Designing a nanobody against a Flavobacterium RelE/ParE family toxin

This site asks a binder to handle several kinds of chemistry at once. The target, a type II toxin-antitoxin system RelE/ParE family toxin from Flavobacterium, presents helices on which greasy side chains lie among charged ones, next to a strand with exposed backbone. Covering the greasy patches displaces water, and any polar group buried along the way needs a new partner.

Target sequence: MRKVVISKRATYELEDLFDFLDYKWSIDIRKKVAQKLNKNIEKIRLNPELFPKSTVRNTRKCVVSKQISLYYDFDEKNLNILRIFDTRQDPNKIKKIE

Starting nanobody: QVQLVETGGGLVQAGGSLRLSCATSGFTFSKQDHGWYRQAPGKERELVASISKGGSTNYADSVKGRFTISRDNAKNTISLEMNSLKPDDTAVYYCNILFKGLPSIQNWGQGTQVTVSS

Predicted structure:
């Protein structure tokens, strides 16, 4: 079973997302978002080819909600969470992942 | 990348003491809550001590009064002082970030073995 690891950049993005949710919304909403993120992380750990590749790299995008996507890649041992991205931001930032 | 490296384990007699250390890199240490976990053979990994970014601590009932978690923001390290060790404390000990509500994230290191003999 692959080990789920998180990148430095995705760690900062998760910190920012949760701080935003706690500030703008509530702890209860942040908890629900966290549960949905974790459910999708487990899904892609078990089946990492479930979601389509990006147009420019072997990086894959898991859509968690209307606003939140996970960007990941994988190998035989690891599922690597590369970005946690709020899609209300500029769509051209997806190209900068590469 | 996010890394956590545990040191300080070993073999100790019951009633003895050990101090574990966790060197971290690849994230903003001062913004994160941290924890020490342990996993005994055939058991699930359990959180034994946690420390918030603000310094607040919590302990599992089984270790209260015997274990002390601390953090050093200048060195990006987390420590676990373990006193009055019991054979039941025998386990591999791991440190990690407390990713609130994301238990599937497993940036686990190799851990450090603590063995308590009677």
């Amino acid at each position: 079973m692959r080990k789920v690891v998180i990148s430095k950049r995705a760690t900062y993005e998760l910190e920012d997302l949760f701080d935003f949710l706690d500030y703008k919304w509530s702890i209860d909403i942040r908890k629900k978002v966290a549960q949905k993120l974790n459910k999708n992380i487990e899904k892609i750990r078990l089946n990492p080819e479930l979601f389509p590749k990006s147009t420019v790299r072997n990086t894959r995008k898991c859509v968690v909600s209307k606003q939140i996507s996970l960007y990941y890649d994988f190998d035989e041992k690891n599922l690597n969470i590369l970005r946690i991205f709020d899609t209300r931001q500029d769509p051209n930032k997806i190209k900068k992942i590469e | 990348q996010v890394q956590l490296v545990e040191t300080g384990g070993g073999l100790v007699q019951a009633g003895g003491s050990l101090r574990l250390s966790c060197a971290t890199s690849g994230f903003t240490f001062s913004k994160q809550d941290h924890g020490w976990y342990r996993q005994a053979p055939g058991k699930e990994r359990e959180l034994v001590a946690s420390i918030s970014k603000g310094g607040s601590t919590n302990y599992a009932d089984s270790v209260k009064g015997r274990f002390t978690i601390s953090r050093d923001n200048a060195k990006n390290t987390i420590s676990l002082e373990m006193n009055s060790l019991k054979p039941d404390d025998t386990a591999v000990y791991y440190c990690n970030i407390l990713f609130k509500g994301l238990p599937s994230i497993q940036n686990w290191g190799q851990g450090t073995q603590v063995t308590v003999s009677s």

Numbering runs sequentially along each chain, without an antibody numbering scheme. All structures and effects described here are computational predictions, not measurements.

At the start, the binder's CDR3 loop lies against the target's strand at V4 to I6 and its helices around L14 and N38, while CDR1 meets the target's Y12 and E15. Each step mutates the working design, the best one so far, and is compared with it.

The Q106H substitution is predicted to reduce affinity for the target. The binder's Q106 pairs backbone to backbone with the target's V4, whereas the mutant cannot be placed reliably. Histidine has the same backbone groups, so its rigid ring may hinder the pairing indirectly. Q106 stays.

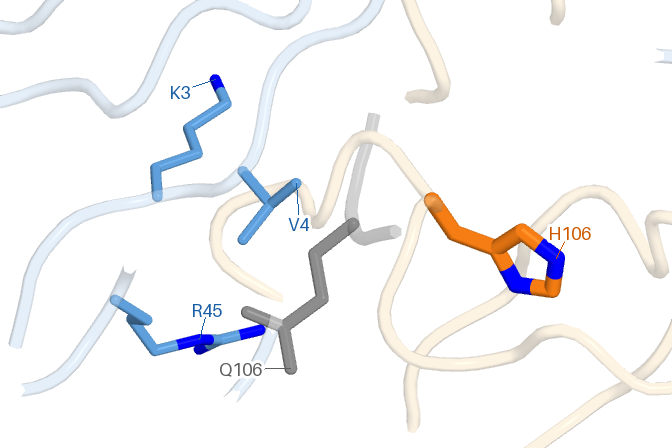
Q106H near the target's K3, V4 and R45, with the old side chain gray, the new one orange and target residues blue. Here and below, any dashes link polar atoms that lie close in one sampled model; the description keeps to bonds found in a majority of the models.

With F27N+L102I, affinity will probably stay put. In CDR3, isoleucine covers the same target residues as leucine (L14, F18, A34, L37 and N38), as suits a similarly sized hydrocarbon. In CDR1, N27 gives up only a glancing contact with the target's T11 and Y12. Neither mutation is kept.

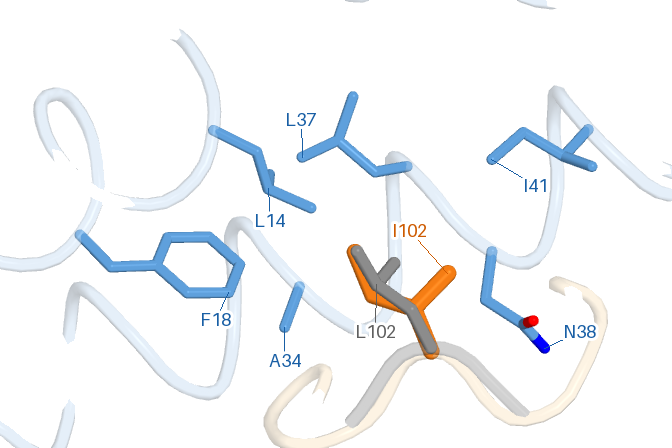
L102I among the target's L14, F18, A34, L37 and N38.

In predicted binding, I105L+N107G is a step backward, and no dependable complex emerges. The binder's I105 normally packs against the target's I6 and I41, while N107 rests on V5 and hydrogen-bonds to the backbone of I6. Glycine removes that side chain and leucine changes the packing shape, so either could be responsible. Both are dropped.

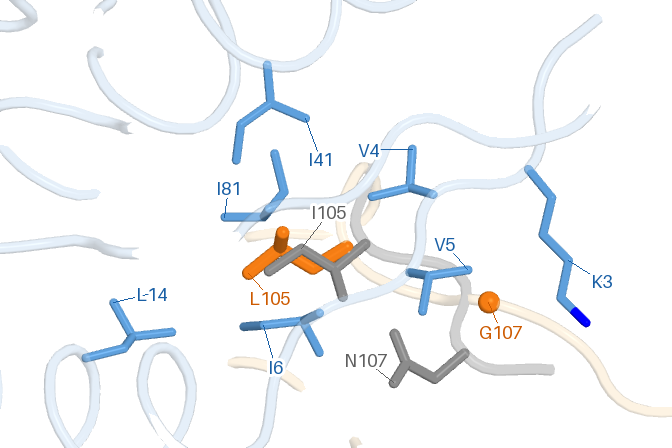
I105L+N107G beside the target's V4, V5, I6 and I41.

G26Y+S104R+I105L is predicted to make a much poorer binder, with no convincing binding position. The binder's G26 only grazes the target's K8, but S104 hydrogen-bonds to the target's N38 and E42. Arginine could in principle pair with E42, yet may be too long to fit. These rejected mutations cannot be judged individually.

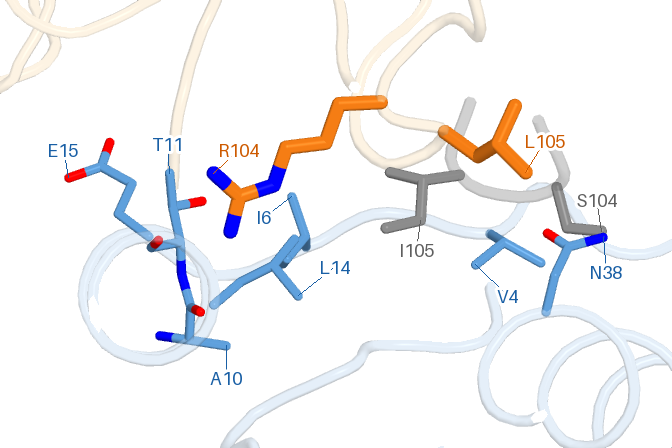
S104R+I105L laid onto the earlier pose, near the target's V4, I6, L14 and N38.

Carrying S104N alone, the binder is expected to be severely impaired, and its placement becomes uncertain. Asparagine can both donate and accept hydrogen bonds, so polarity is evidently not enough. Serine's short reach probably matches the spacing of the target's N38 and E42, and it is retained.

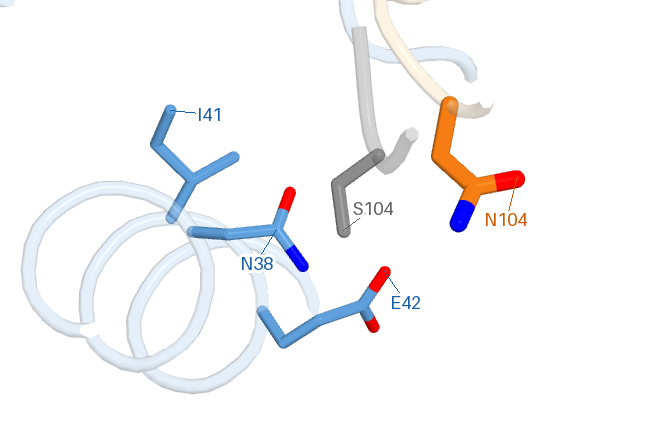
S104N laid onto the earlier pose, beside the target's N38, I41 and E42.

The S104F substitution also sharply reduces predicted affinity, leaving no trustworthy pose. Phenylalanine is bulky and has no hydroxyl to offer the target's N38 and E42. This strengthens the inference that the spot needs a small polar group, and serine again stays.

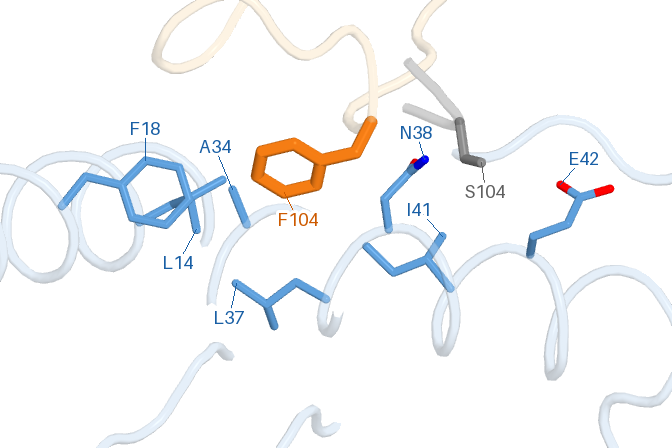
S104F with the target's N38, I41 and E42.

With F99Y+S104V+N107I, affinity will probably fall steeply, and the complex is unresolved. Tyrosine adds a hydroxyl to the CDR3 ring that packs on the target's I6 and L14, while valine and isoleucine remove the side-chain hydrogen bonding of the binder's S104 and N107. Any of these could hurt, and all are discarded.

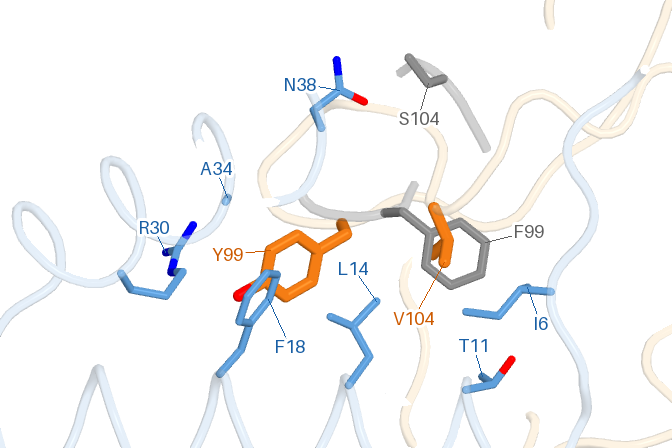
S104V+F99Y laid onto the earlier pose, near the target's I6, L14 and N38.

G26Q is neither a gain nor a loss in predicted binding. Glycine brushes the target's K8, glutamine finds no lasting partner, and the binder's V2 now packs on K8. This CDR1 position seems peripheral, and the working design is unchanged.

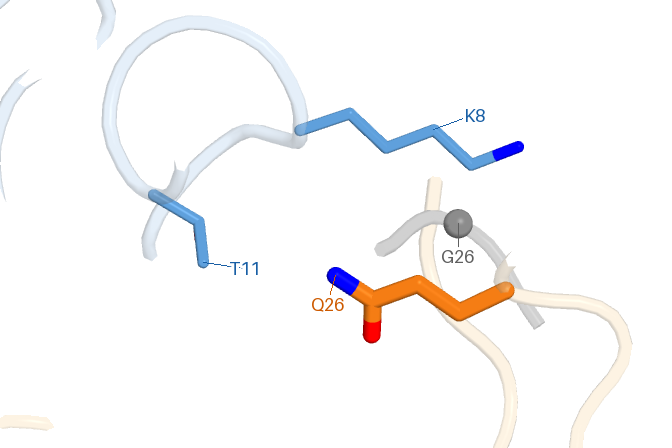
G26Q near the target's K8 and T11.

F27M+K53R is predicted to make a better binder, and the pair enters the working design. The contacts do not explain why. M27 skims the target's T11 and E15 instead of T11 and Y12, and CDR2 position 53 has no consistent contact before or after. The binder's K100 is no longer close to the like-charged target R30, which may help, but its Q32 loses packing on E15.

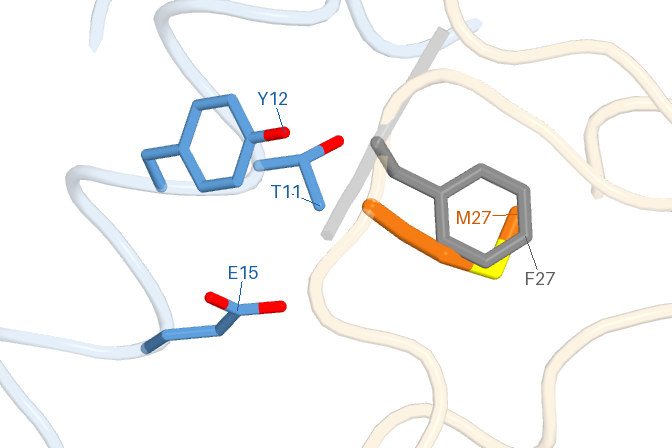
F27M near the target's T11, Y12 and E15.

Carrying F99I+G101A+N107Y, the binder is expected to be greatly impaired, and it has no clear placement. The set removes the ring lying on the target's I6 and L14, adds a methyl where glycine skirts the target's A34, Q35 and N38, and replaces the amide that bonds to the I6 backbone. The causes cannot be separated, and nothing is kept.

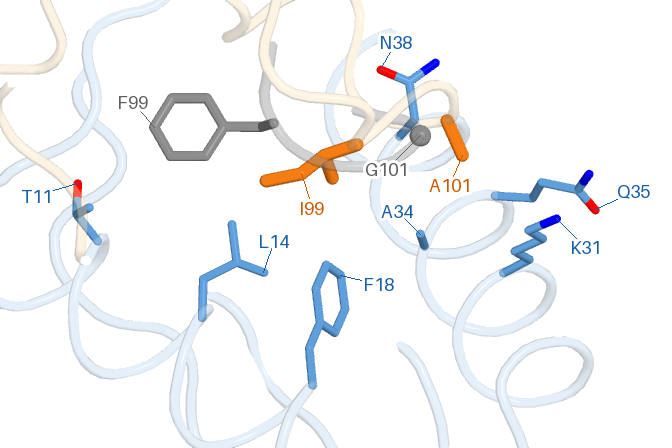
F99I+G101A near the target's L14, A34, Q35 and N38.

The T28L+G101E+S104T combination reduces predicted affinity. E101 gains a salt bridge to the target's R30, and T104, still bearing a hydroxyl, preserves the hydrogen bonds to N38 and E42. However, the binder's T28 now hydrogen-bonds to the target's E15 in the working design, and leucine trades this for packing on Y12. The binder's L102 also loses the target's A34. These losses may outweigh the gains, and the set is dropped.

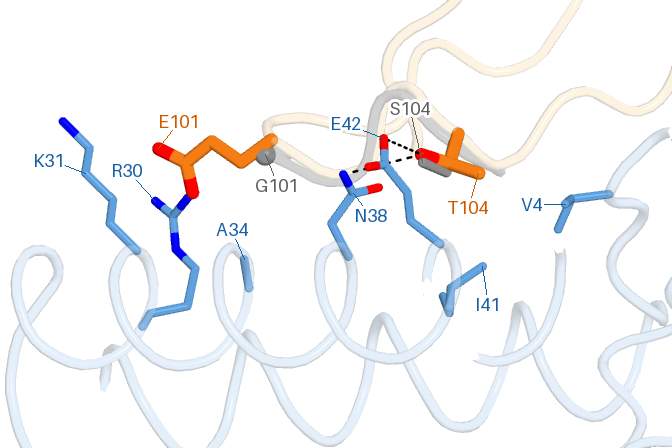
S104T+G101E with the target's R30, K31, N38 and E42.

With F99W, affinity will probably increase. Phenylalanine packs on the target's I6 and L14, whereas tryptophan lies on I6 and T11. Its broader ring plausibly fills the space between strand and helix better, even though the binder's I105 loses contact with the target's I41. W99 joins the working design.

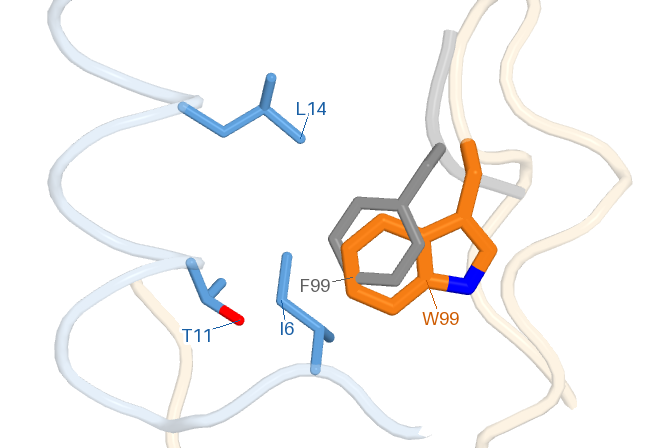
F99W beside the target's I6, T11 and L14.

In predicted binding, T28M+L102H+N107Y is a large step backward, with no credible pose. Histidine brings a polar ring to the largely greasy patch around the target's L14, F18 and L37. The other mutations remove side chains that hydrogen-bond to the target's E15 and I6 backbone. Each is a plausible cause, and none is carried forward.

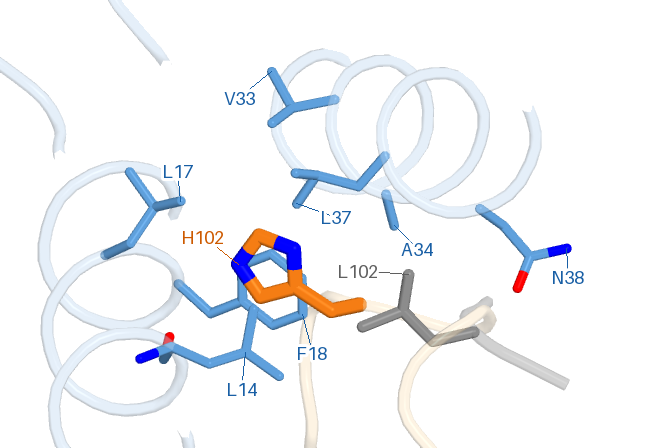
L102H laid onto the earlier pose, among the target's L14, F18, A34 and L37.

I105D is predicted to make a far poorer binder, whose position cannot be pinned down. Isoleucine shields the target's hydrophobic I6. Aspartate would probably have to shed water there without a compensating partner, so I105 stays.

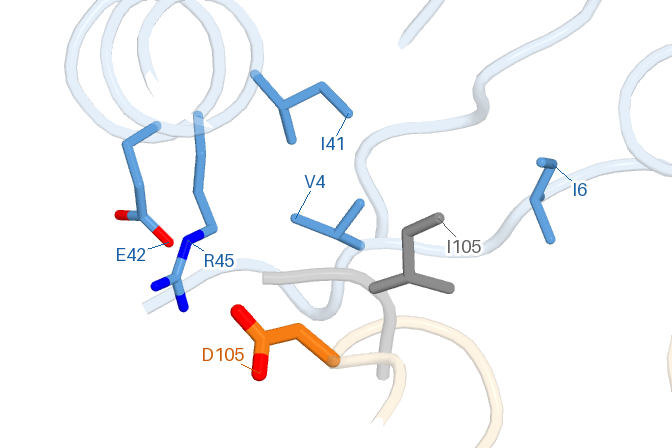
I105D laid onto the earlier pose, near the target's V4, I6, I41 and E42.

Carrying K100W, the binder is expected to bind less well. Lysine by now packs on the target's F18, and tryptophan spreads across L14, E15 and F18. However, the binder's N107 loses both its packing on the target's V5 and its hydrogen bond to the I6 backbone. In this setting the ring may pull CDR3 away from the strand, and the mutation is not adopted.

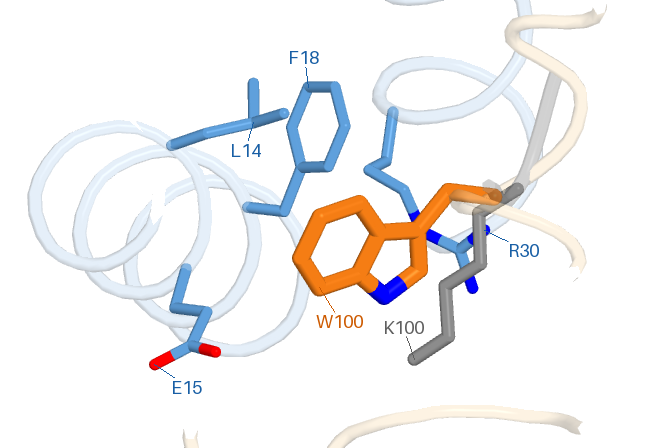
K100W beside the target's L14, E15, F18 and R30.

The P103N substitution lowers predicted affinity. Proline packs on the target's N38, and asparagine hydrogen-bonds to it instead, while the binder's K100 gains a salt bridge to the target's D19. Yet the binder's L102 slips off the target's F18 and A34. Proline's rigidity probably holds that leucine in place, and P103 is retained.

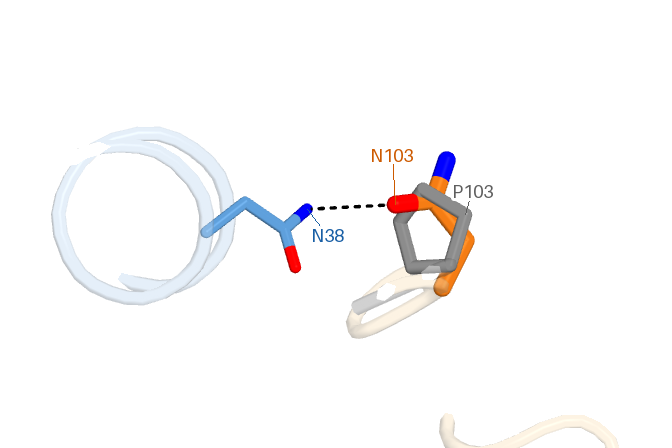
P103N beside the target's N38.

With T28R+Q32N+K100W, affinity will probably rise greatly, and all are kept. R28 preserves threonine's backbone hydrogen bond to the target's E15, adds salt bridges to E15 and D16, and both packs on Y12 and bonds to its backbone. N32 hydrogen-bonds to E15 as glutamine did, and also packs against it. The binder's R53 gains a salt bridge to the target's D22. W100 now lies on the target's F18 and R30, and N107 keeps its hold on the strand. Since K100W fared worse alone, the gain presumably depends on the CDR1 mutations, though no single one can be credited.

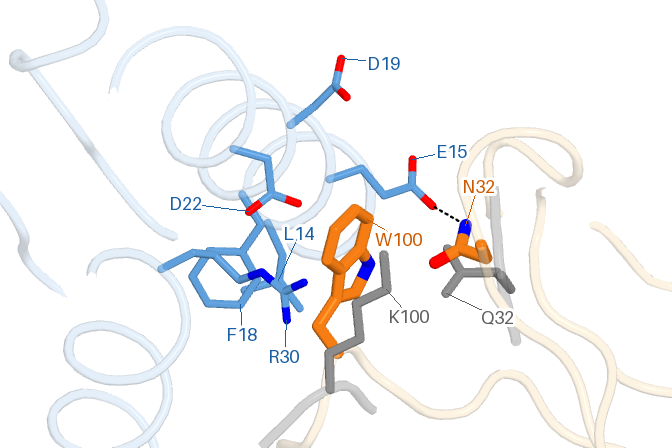
K100W+Q32N near the target's E15, F18, D19 and R30.

The best design overall carries F27M+T28R+Q32N+K53R+F99W+K100W. It has a confidently modelled interface and is predicted to bind far better than the starting nanobody.

Final sequence: QVQLVETGGGLVQAGGSLRLSCATSGMRFSKNDHGWYRQAPGKERELVASISRGGSTNYADSVKGRFTISRDNAKNTISLEMNSLKPDDTAVYYCNILWWGLPSIQNWGQGTQVTVSS

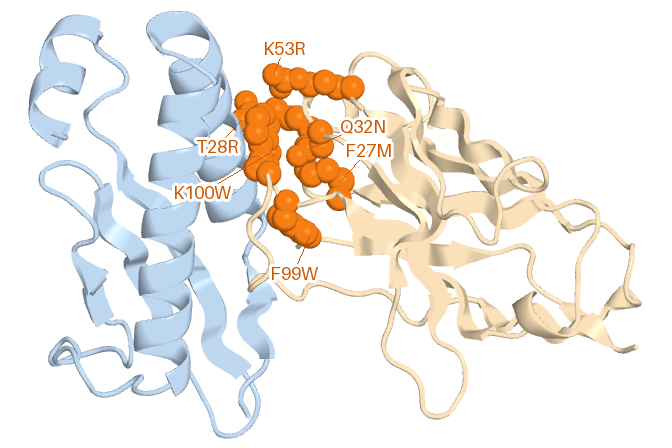
The final complex, with the target pale blue, the binder pale orange and side chains that differ from the start as orange spheres.

The predictions favor a binder whose CDR3 covers the hydrophobic surface while holding the strand. That means tryptophan at binder position 99 over the target's I6 and T11, isoleucine at 105 against I6, and leucine or perhaps isoleucine at 102 on the patch around L14, F18 and L37, supported by P103. Binder position 104 prefers a small hydroxyl for the target's N38 and E42, while Q106 and N107 hydrogen-bond to the strand backbone.

Along the target's acidic stretch of E15, D16, D19 and D22, the favored design offers positive charges from R28, K31 and R53, plus the amide of N32. Tryptophan at binder position 100 is supported only alongside R28 and N32. The predictions argue against bulk at 104, an acid at 105, histidine at 106, and new contacts gained at the expense of the strand hydrogen bonds or the packing of L102.